# Design review: a 76-residue minibinder against a DUF3822 family protein

The target is a DUF3822 family protein from Aquirufa, possibly one domain of it.

Target sequence: MEPTNLAETLHLRLNAENFREQLLAHPKKDNRITSVHIEISNEYFLLIPNTFDSPTFRLGFLEKALGENALVGKEIQQQAIATEDATLIFLVPSDWKDHISAHFAYAKISYTHSLASCLLNNDQQLNLLIQGKLAFASLYQGNKLQLANVFRFESAIELAFYLQSIRDAFSLNWTLYPPLLVAESEEIADASLYQIPYVQS

Starting binder sequence: SSYFLDDRPFSRAPSLKYILEVIGELMAKGELTPEEAKAYLREAFPGMSDEEIDEKVEETEEEYRAKLAEELEEEQ

A model of the two together, with the target as the first chain:
């Protein structure tokens, strides 16, 4: 069948709002698509030390953080974060994995999480990845990871409050190190709240 | 990596306290032995003495067995 010189690799960033649209943008069972990298954008994750990266501990940590019922119908995925000697563990709905595997039947499927895309060692600079109503944030100070989290916001005012709280908690200097919006972040658009200088990556 | 050694504001990473809570629940369910728990803690926190690790595991085991017993009584 078609030689590998026509093979295609897809990169998809998926959330609950865009899941169906993103899959439908590509033909089902297209044998030219041989690799699909799925980036999951949700708030159901933890960053754990590699020491505890085992099935028993992954389950224990996520059940404690989210409650046992939150794991029903979900599968645990892992992504190594080598720079932190850690593993990012996160939930993916089982029916999503089933649909993805069926849709891209000839592809190797890999799963990553949006928090990992935000872990950029830009010392003293707050990194932001904005996806829908989620703001993934990371911060390094003294070349050590100090913040790795997500904030759900319903308005630009709420997001501005979270960002100012981070600035105060870590004594950040946004004149010298303005927050960085990582690639494919949605813009923070509201002139009345645009007191936060930021740069696009 | 020191990221996991302190309680951190704004973080989605477990603290030592949170790790001990998970360890305690697993030991109470019989899914982790105290010896295994000590081994995990020694690897994760090399700055902790063997005596401190022993103490934390024993305290955690007692606490979570008591919590499980209370939960079973309430369900009856």
């Amino acid at each position: 069948m078609e030689p590998t010189n026509l093979a295609e690799t897809l990169h998809l960033r998926l959330n609950a709002e865009n899941f169906r649209e993103q899959l439908l943008a590509h033909p089902k069972k297209d044998n030219r698509i041989t690799s699909v990298h799925i980036e999951i954008s949700n708030e159901y994750f933890l960053l754990i030390p590699n020491t505890f990266d085992s099935p028993t501990f992954r389950l224990g940590f996520l059940e404690k953080a989210l409650g046992e019922n939150a794991l029903v119908g979900k599968e645990i995925q892992q992504q190594a974060i080598a720079t932190e000697d850690a593993t990012l563990i996160f939930l993916v709905p089982s029916d999503w994995k089933d649909h993805i595997s069926a849709h891209f039947a000839y592809a190797k499927i890999s799963y990553t999480h949006s928090l990992a895309s935000c872990l950029l060692n830009n010392d003293q600079q707050l990194n932001l990845l904005i996806q829908g109503k989620l703001a993934f944030a990371s911060l390094y100070q003294g070349n050590k990871l100090q913040l790795a989290n997500v904030f759900r916001f319903e308005s630009a005012i709420e997001l501005a409050f979270y960002l100012q709280s981070i600035r105060d908690a870590f004594s950040l200097n946004w004149t010298l190190y303005p927050p960085l919006l990582v690639a494919e972040s949605e813009e923070i658009a509201d002139a009345s709240l645009y007191q936060i200088p930021y740069v696009q990556s | 990596s020191s990221y996991f050694l302190d309680d951190r504001p704004f973080s989605r990473a477990p603290s030592l306290k949170y790790i001990l809570e998970v360890i305690g629940e697993l030991m109470a369910k019989g899914e982790l032995t105290p010896e295994e728990a000590k081994a995990y803690l020694r690897e994760a926190f090399p700055g902790m003495s063997d005596e401190e690790i022993d103490e934390k595991v024993e305290e955690t085991e007692e606490e979570y067995r008591a919590k499980l017993a209370e939960e079973l009584e309430e369900e009856q």

Every structure and every binding outcome below is computed from predicted models; none is measured.

1. Step 1 makes two substitutions in the starting design, I19F and A44M. Variant I19F with A44M, scored against the target: a large predicted loss in affinity. The working design stays as it is. I19 sits on the binder's first helix, against target residues F52 and F61. A44 sits on the second helix, against T51 and F52 in a target loop. Both new side chains are larger than the ones they replace, but the model does not settle on a dependable arrangement for either. The contacts therefore cannot explain the loss or divide it between the two.

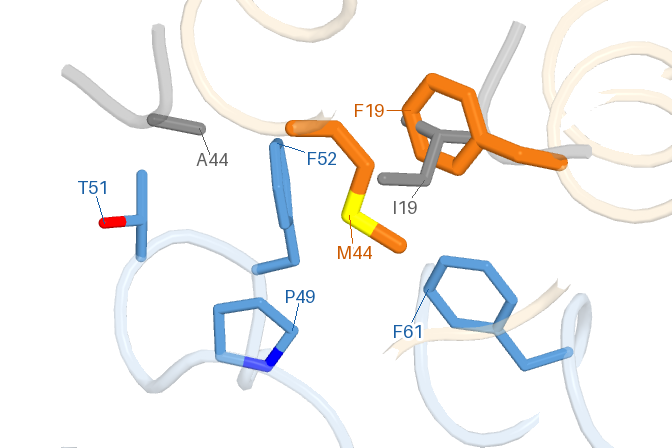
Close-up of I19F and A44M with target residues P49, T51, F52 and F61; the old side chains are gray, the new ones orange and the target's residues blue. The close-ups each come from a single predicted structure, whose polar contacts are dashed; the text goes by what most predictions agree on, which may be fewer bonds.

2. Step 2 pairs I19K with Y40F. The pair is strongly unfavorable for predicted binding, and the working design is kept. I19 is again the helix 1 residue resting on the target's F52 and F61, and lysine would bring a positive charge to that aromatic pair. Y40, on helix 2, lies against T51, F52 and F57; phenylalanine keeps its ring and drops only the hydroxyl. Once more the predicted placement is too uncertain to read new contacts, so neither substitution can be singled out.

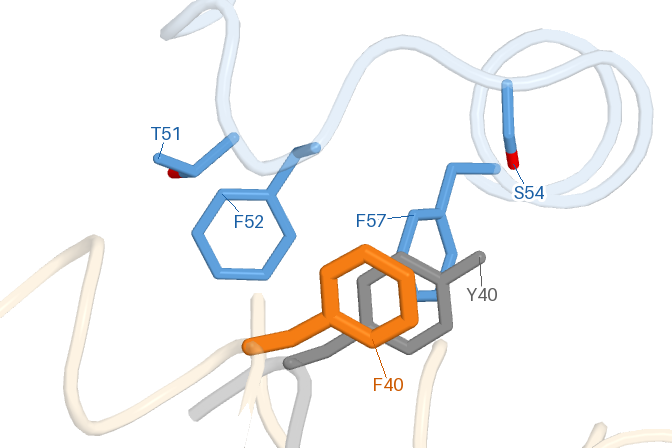
Close-up of Y40F with target residues T51, F52, S54 and F57.

3. Step 3 tries F4L and R12L, both in the binder's N-terminal loop. In comparison to the working design, the binder carrying them shows a predicted loss of affinity for the target, and it is set aside. F4 originally touches L47, I48, P49 and A86 of the target; L4 keeps only P49. R12 originally hydrogen-bonds to the backbone of E43 and to N149, packs on F45 and N149, and pairs backbone to backbone with L47 and A148. L12 keeps only the packing on F45. A likely reason is that leucine's nonpolar side chain cannot replace arginine's hydrogen bonds. The binder also shifts on the target, losing R8's bond to the backbone of L145 and F10's packing on L147, so the share owed to F4L is unclear.

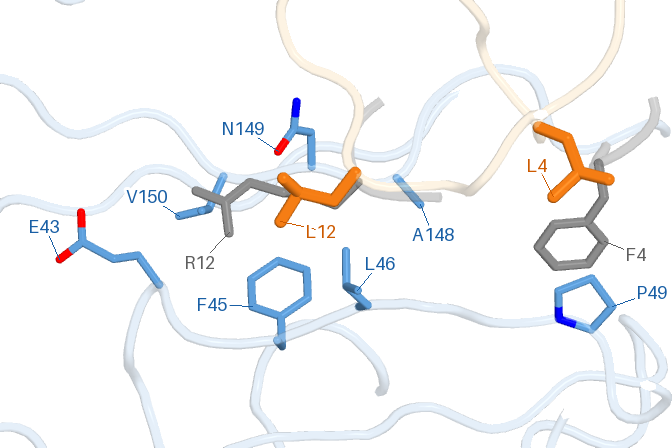
Close-up of F4L and R12L with target residues E43, F45, L46, P49, A148, N149 and V150.

4. Step 4 combines R8Y in the loop, L26F on helix 1 and Y40K on helix 2. Shown here is a binder that outperforms the working design in predicted binding, so all three substitutions are carried forward. Y8 gives up arginine's hydrogen bond to the backbone of L145 and has only slight contact with F170. F26 keeps leucine's packing on T56 and F57 and adds G60. K40 keeps tyrosine's contacts with T51, F52 and F57 and adds a hydrogen bond to the backbone of T51. One inference is that lysine suits this spot because it joins a polar end to a long aliphatic stem. Nearby, I19 gains P49 and E43 gains a hydrogen bond with T51, while A44 loses its packing on T51. The three changes arrive together, so none earns the credit alone.

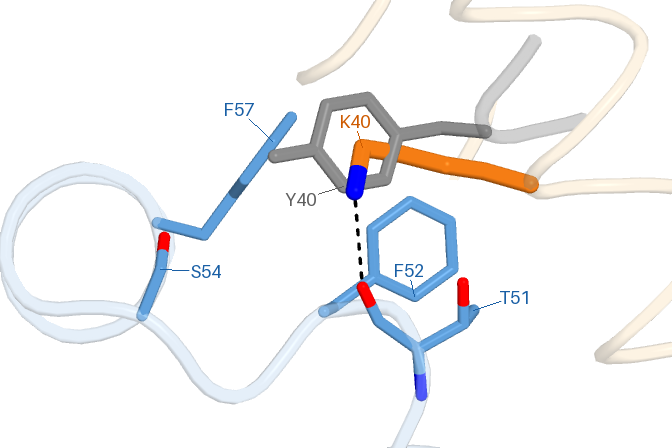
Close-up of Y40K with target residues T51, F52, S54 and F57.

5. Step 5 places L5E and E21Q on the new working design. Predicted outcome of the pair: it leaves the complex with the target about unchanged. It is not carried forward. L5, in the loop, has no steady contact with the target, and neither does E5. E21, on helix 1, packs on the target's K64 and forms a salt bridge with it; Q21 has only slight contact there. Glutamine is neutral, which probably accounts for the lost salt bridge, yet the predicted binding shows no clear cost. Y3 gains packing on A65, though whether that compensates is unknown.

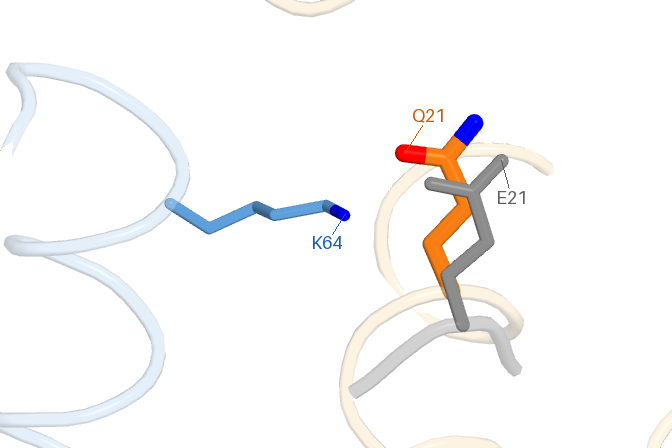
Close-up of E21Q with target residue K64.

6. Step 6 tests I19V and E43N. Variant I19V with E43N, scored against the target: a predicted loss in affinity. The working design stands. I19 now reaches P49, F52 and F61; V19 keeps the two phenylalanines but loses P49, plausibly because valine is smaller. E43, on helix 2, both packs on and hydrogen-bonds with the target's T51; N43 retains only the packing. The binder's placement also shifts, and the two losses cannot be weighed separately.

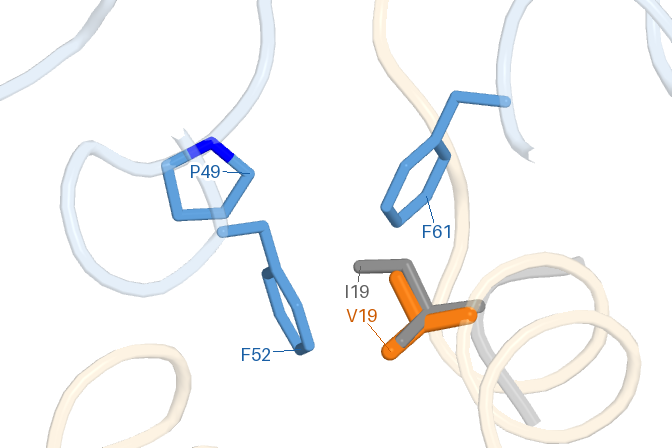
Close-up of I19V with target residues P49, F52 and F61.

7. Step 7 makes two loop substitutions, S11N and P14V. Together they are favorable for predicted binding, and both join the working design. S11 has only slight contact with A148 and N149, whereas N11 packs on N149. P14 packs on I48 and F61; V14 keeps both, adds L46 and forms a backbone-to-backbone hydrogen bond with L47. Valine's nonpolar side chain presumably suits this largely nonpolar patch of the target. The neighboring A13 also gains packing on L47, while V22 loses F57. The gain belongs to the pair, since neither change is tested alone.

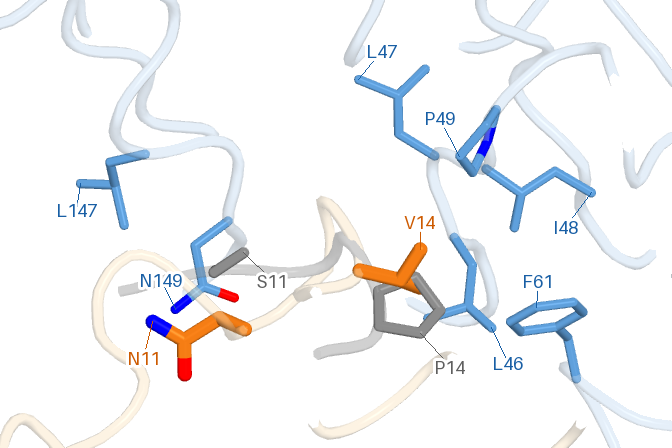
Close-up of S11N and P14V with target residues L46, L47, I48, P49, F61, L147 and N149.

8. Step 8 introduces A13G in the loop and E43H on helix 2. In comparison to the working design, the binder carrying both shows a large predicted loss of affinity for the target, and it is dropped. A13 packs on L47 and shares a backbone-to-backbone hydrogen bond with A148. G13 loses that bond and has only slight contact with L47, perhaps in part because glycine has no side chain to offer. H43 still packs on T51 but exchanges its hydrogen bond there for one with the target's D85. The pose moves as well: V14 trades L46 for P49, and V22 regains F57. These gains do not offset the predicted damage, whose source remains shared.

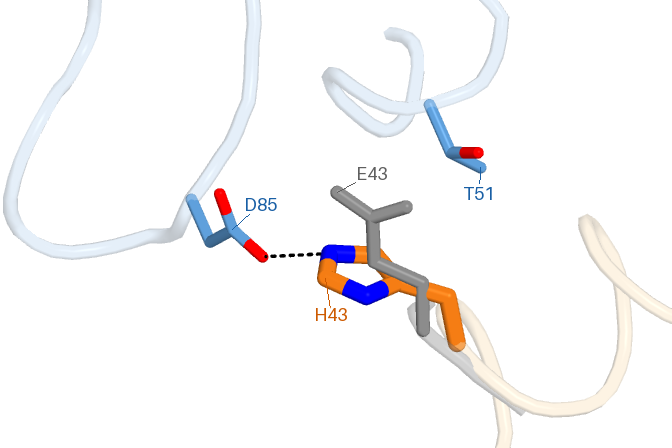
Close-up of E43H with target residues T51 and D85.

9. Step 9 carries Y3F, E21F and K40R. Shown here is a binder that roughly matches the working design in predicted binding, so the working design does not change. Position 3, in the loop, has no steady target contact before or after. E21 by this point only packs on K64, with no salt bridge, and F21 packs there too. R40 retains lysine's hydrogen bond to the backbone of T51 and its packing on F52 and F57, though not the packing on T51. The similar outcome is consistent with arginine and lysine both being long and positively charged. Small gains appear elsewhere, from Y8 to A169 and from L41 to F52.

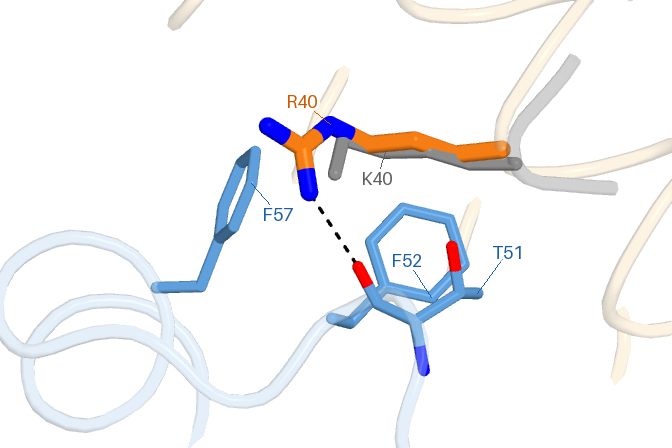
Close-up of K40R with target residues T51, F52 and F57.

10. Step 10 pairs D6N in the loop with E25D on helix 1. Predicted outcome of the pair: it stabilizes the complex with the target. Both substitutions are carried forward. D6 has no steady target contact, while N6 hydrogen-bonds to the backbone of Q146. Asparagine is polar but uncharged, which may suit this position better than aspartate's negative charge. E25 holds a salt bridge with the target's K64, and the shorter D25 keeps it. The pose shifts slightly in character too, with Y8 now packing on A169. The new bond at position 6 is the clearest change, but the pair is not separated.

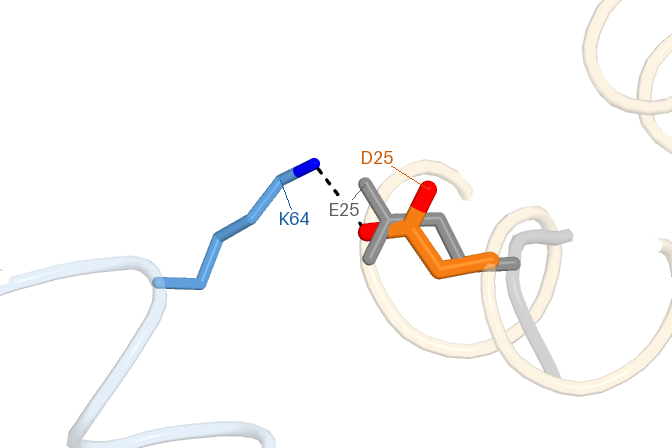
Close-up of E25D with target residue K64.

11. Step 11 substitutes three loop residues: F4W, L5E and F10G. Variant F4W with L5E and F10G, scored against the target: about no change in predicted affinity. The working design is retained. F4 at this stage packs only on P49, and W4 does the same. Position 5 again lacks steady contact with either side chain. F10 contributes a hydrogen bond from its backbone to N149, and G10 preserves it; glycine still has a backbone, so this contact need not depend on the lost ring. Offsetting effects among the three remain possible.

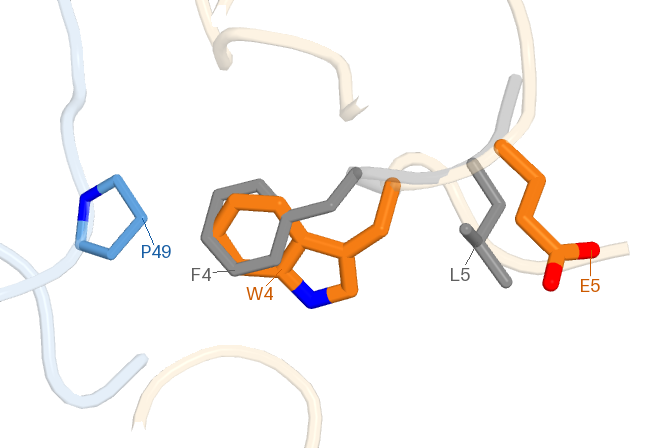
Close-up of F4W and L5E with target residue P49.

12. Step 12 makes S2A and R12F in the loop. The pair is strongly unfavorable for predicted binding and is rejected. S2 only grazes K144, and A2 has no steady contact. R12 is far more engaged: it hydrogen-bonds to the backbone of E43 and F45, packs on F45, L46 and N149, and pairs backbone to backbone with L47 and A148. F12 keeps none of this. Phenylalanine's nonpolar ring cannot supply arginine's hydrogen bonds, a probable part of the loss. As the pose shifts, F10 loses its backbone bond to N149 and N11 its bond to the backbone of A148.

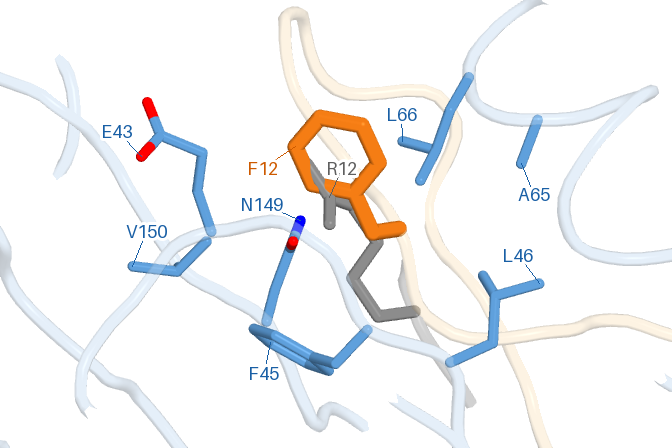
Close-up of R12F with target residues E43, F45, L46, A65, L66, N149 and V150.

13. Step 13 tries N6S and K40Y. In comparison to the working design, the binder carrying them shows a predicted loss of affinity for the target, and it is not adopted. N6 hydrogen-bonds to the backbone of Q146; S6 packs on F170 instead. K40 hydrogen-bonds to the backbone of T51 and packs on F52 and F57; Y40 keeps the packing but not the bond. The loss of polar contacts at both sites may explain the result. E43 also loses its hydrogen bond with T51, while A44 moves from P49 to T51 and F52. The two substitutions share the blame.

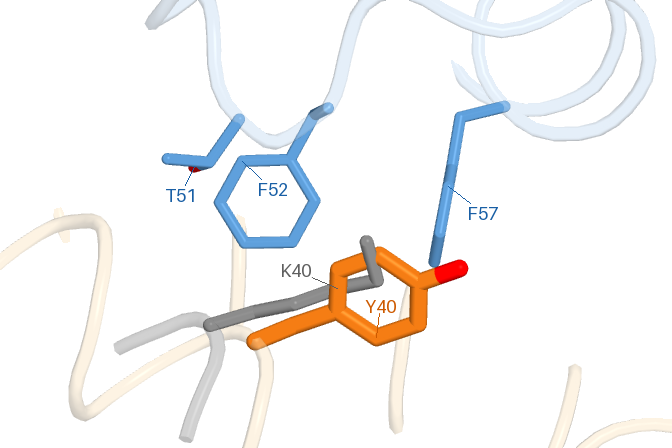
Close-up of K40Y with target residues T51, F52 and F57.

14. Step 14 combines F4Y and A13E in the loop with V22F on helix 1. Shown here is a binder that falls far below the working design in predicted binding, and it goes no further. Y4 loses F4's contact with P49. E13 loses both the packing on L47 and the backbone pairing with A148; a larger, charged side chain is probably a poor match for nonpolar L47. F22 still packs on F61 but no longer on K64. The pose shifts, costing Y8 its contact with A169 and Y18 its contact with A65, and the individual contributions stay unresolved.

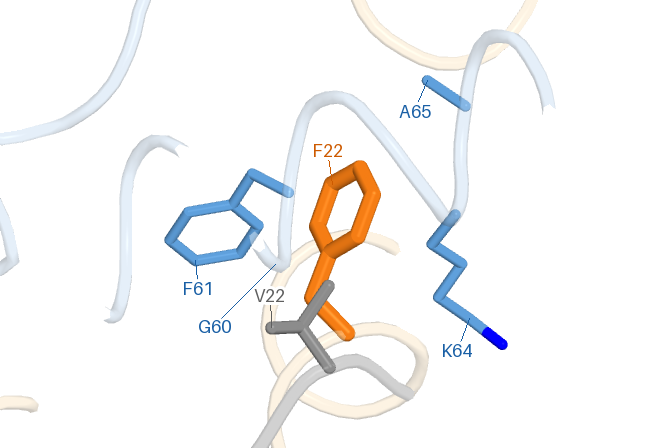
Close-up of V22F with target residues G60, F61, K64 and A65.

15. Step 15 substitutes R12Y in the loop and L32G in the loop between the helices. Predicted outcome of the pair: it strongly destabilizes the complex with the target. The working design remains in place. Y12 only grazes L47, A148 and N149, losing arginine's hydrogen bonds and firm packing; tyrosine lacks arginine's positive charge and may be a poor substitute for that reason. L32 packs on F57, and G32 makes no steady contact. With the pose shifted, V22 gains F57 and G60 and L41 gains F52, but Y8, N11 and A13 lose contacts with A169, L147 and L47 respectively.

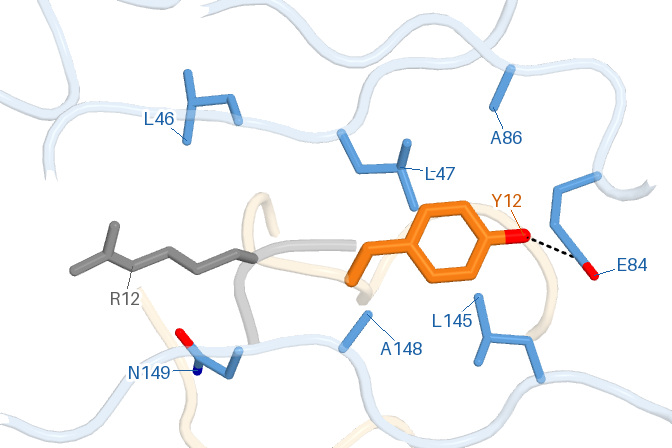
Close-up of R12Y with target residues L46, L47, E84, A86, L145, A148 and N149.

The best design overall is the one standing after step 10. It carries R8Y, L26F, Y40K, S11N, P14V, D6N and E25D, and its predicted binding is far better than that of the starting design.

Final binder sequence: SSYFLNDYPFNRAVSLKYILEVIGDFMAKGELTPEEAKAKLREAFPGMSDEEIDEKVEETEEEYRAKLAEELEEEQ

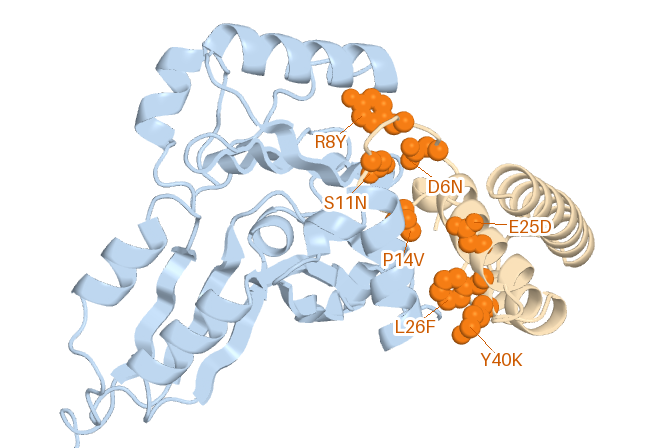
The whole final complex, with the target in pale blue, the binder in pale orange and the side chains that differ from the start as orange spheres.

What this target wants, as far as the predictions show, is a binder loop that pairs with its strands and two helices that cover its nonpolar surface. In the loop, the predictions favor arginine at position 12, where it reaches the backbone of E43 and F45. Leucine, phenylalanine and tyrosine all accompany losses there, though always alongside another substitution. Alanine at 13 and valine at 14 accompany good pairing with the target's strands; glycine and glutamate at 13 appear only in much weaker combinations. Asparagine at 6 is favored for its bond to the backbone of Q146, and asparagine at 11 belongs to a favorable pair.

On helix 1, position 19 favors isoleucine against P49, F52 and F61. Phenylalanine, lysine and valine there all come with losses, again never alone. Valine at 22 and phenylalanine at 26 sit in the best design, and an acid at 25 keeps the salt bridge with K64. On helix 2, position 40 favors a long, positively charged side chain that can bond to the backbone of T51 while covering F52 and F57; lysine and arginine look interchangeable. Glutamate at 43 is favored for its contact with T51, and the small alanine at 44 is the safer choice.

Positions 3, 5 and 21 appear tolerant, and positions 4 and 10 allow some change, though tyrosine or leucine at 4 occurs only in weaker combinations. The predictions advise against giving up the polar contacts at 12 and 40, or disturbing the close fit at 13 and 19. Since most substitutions are tested in company, testing them singly would show which of these lessons hold.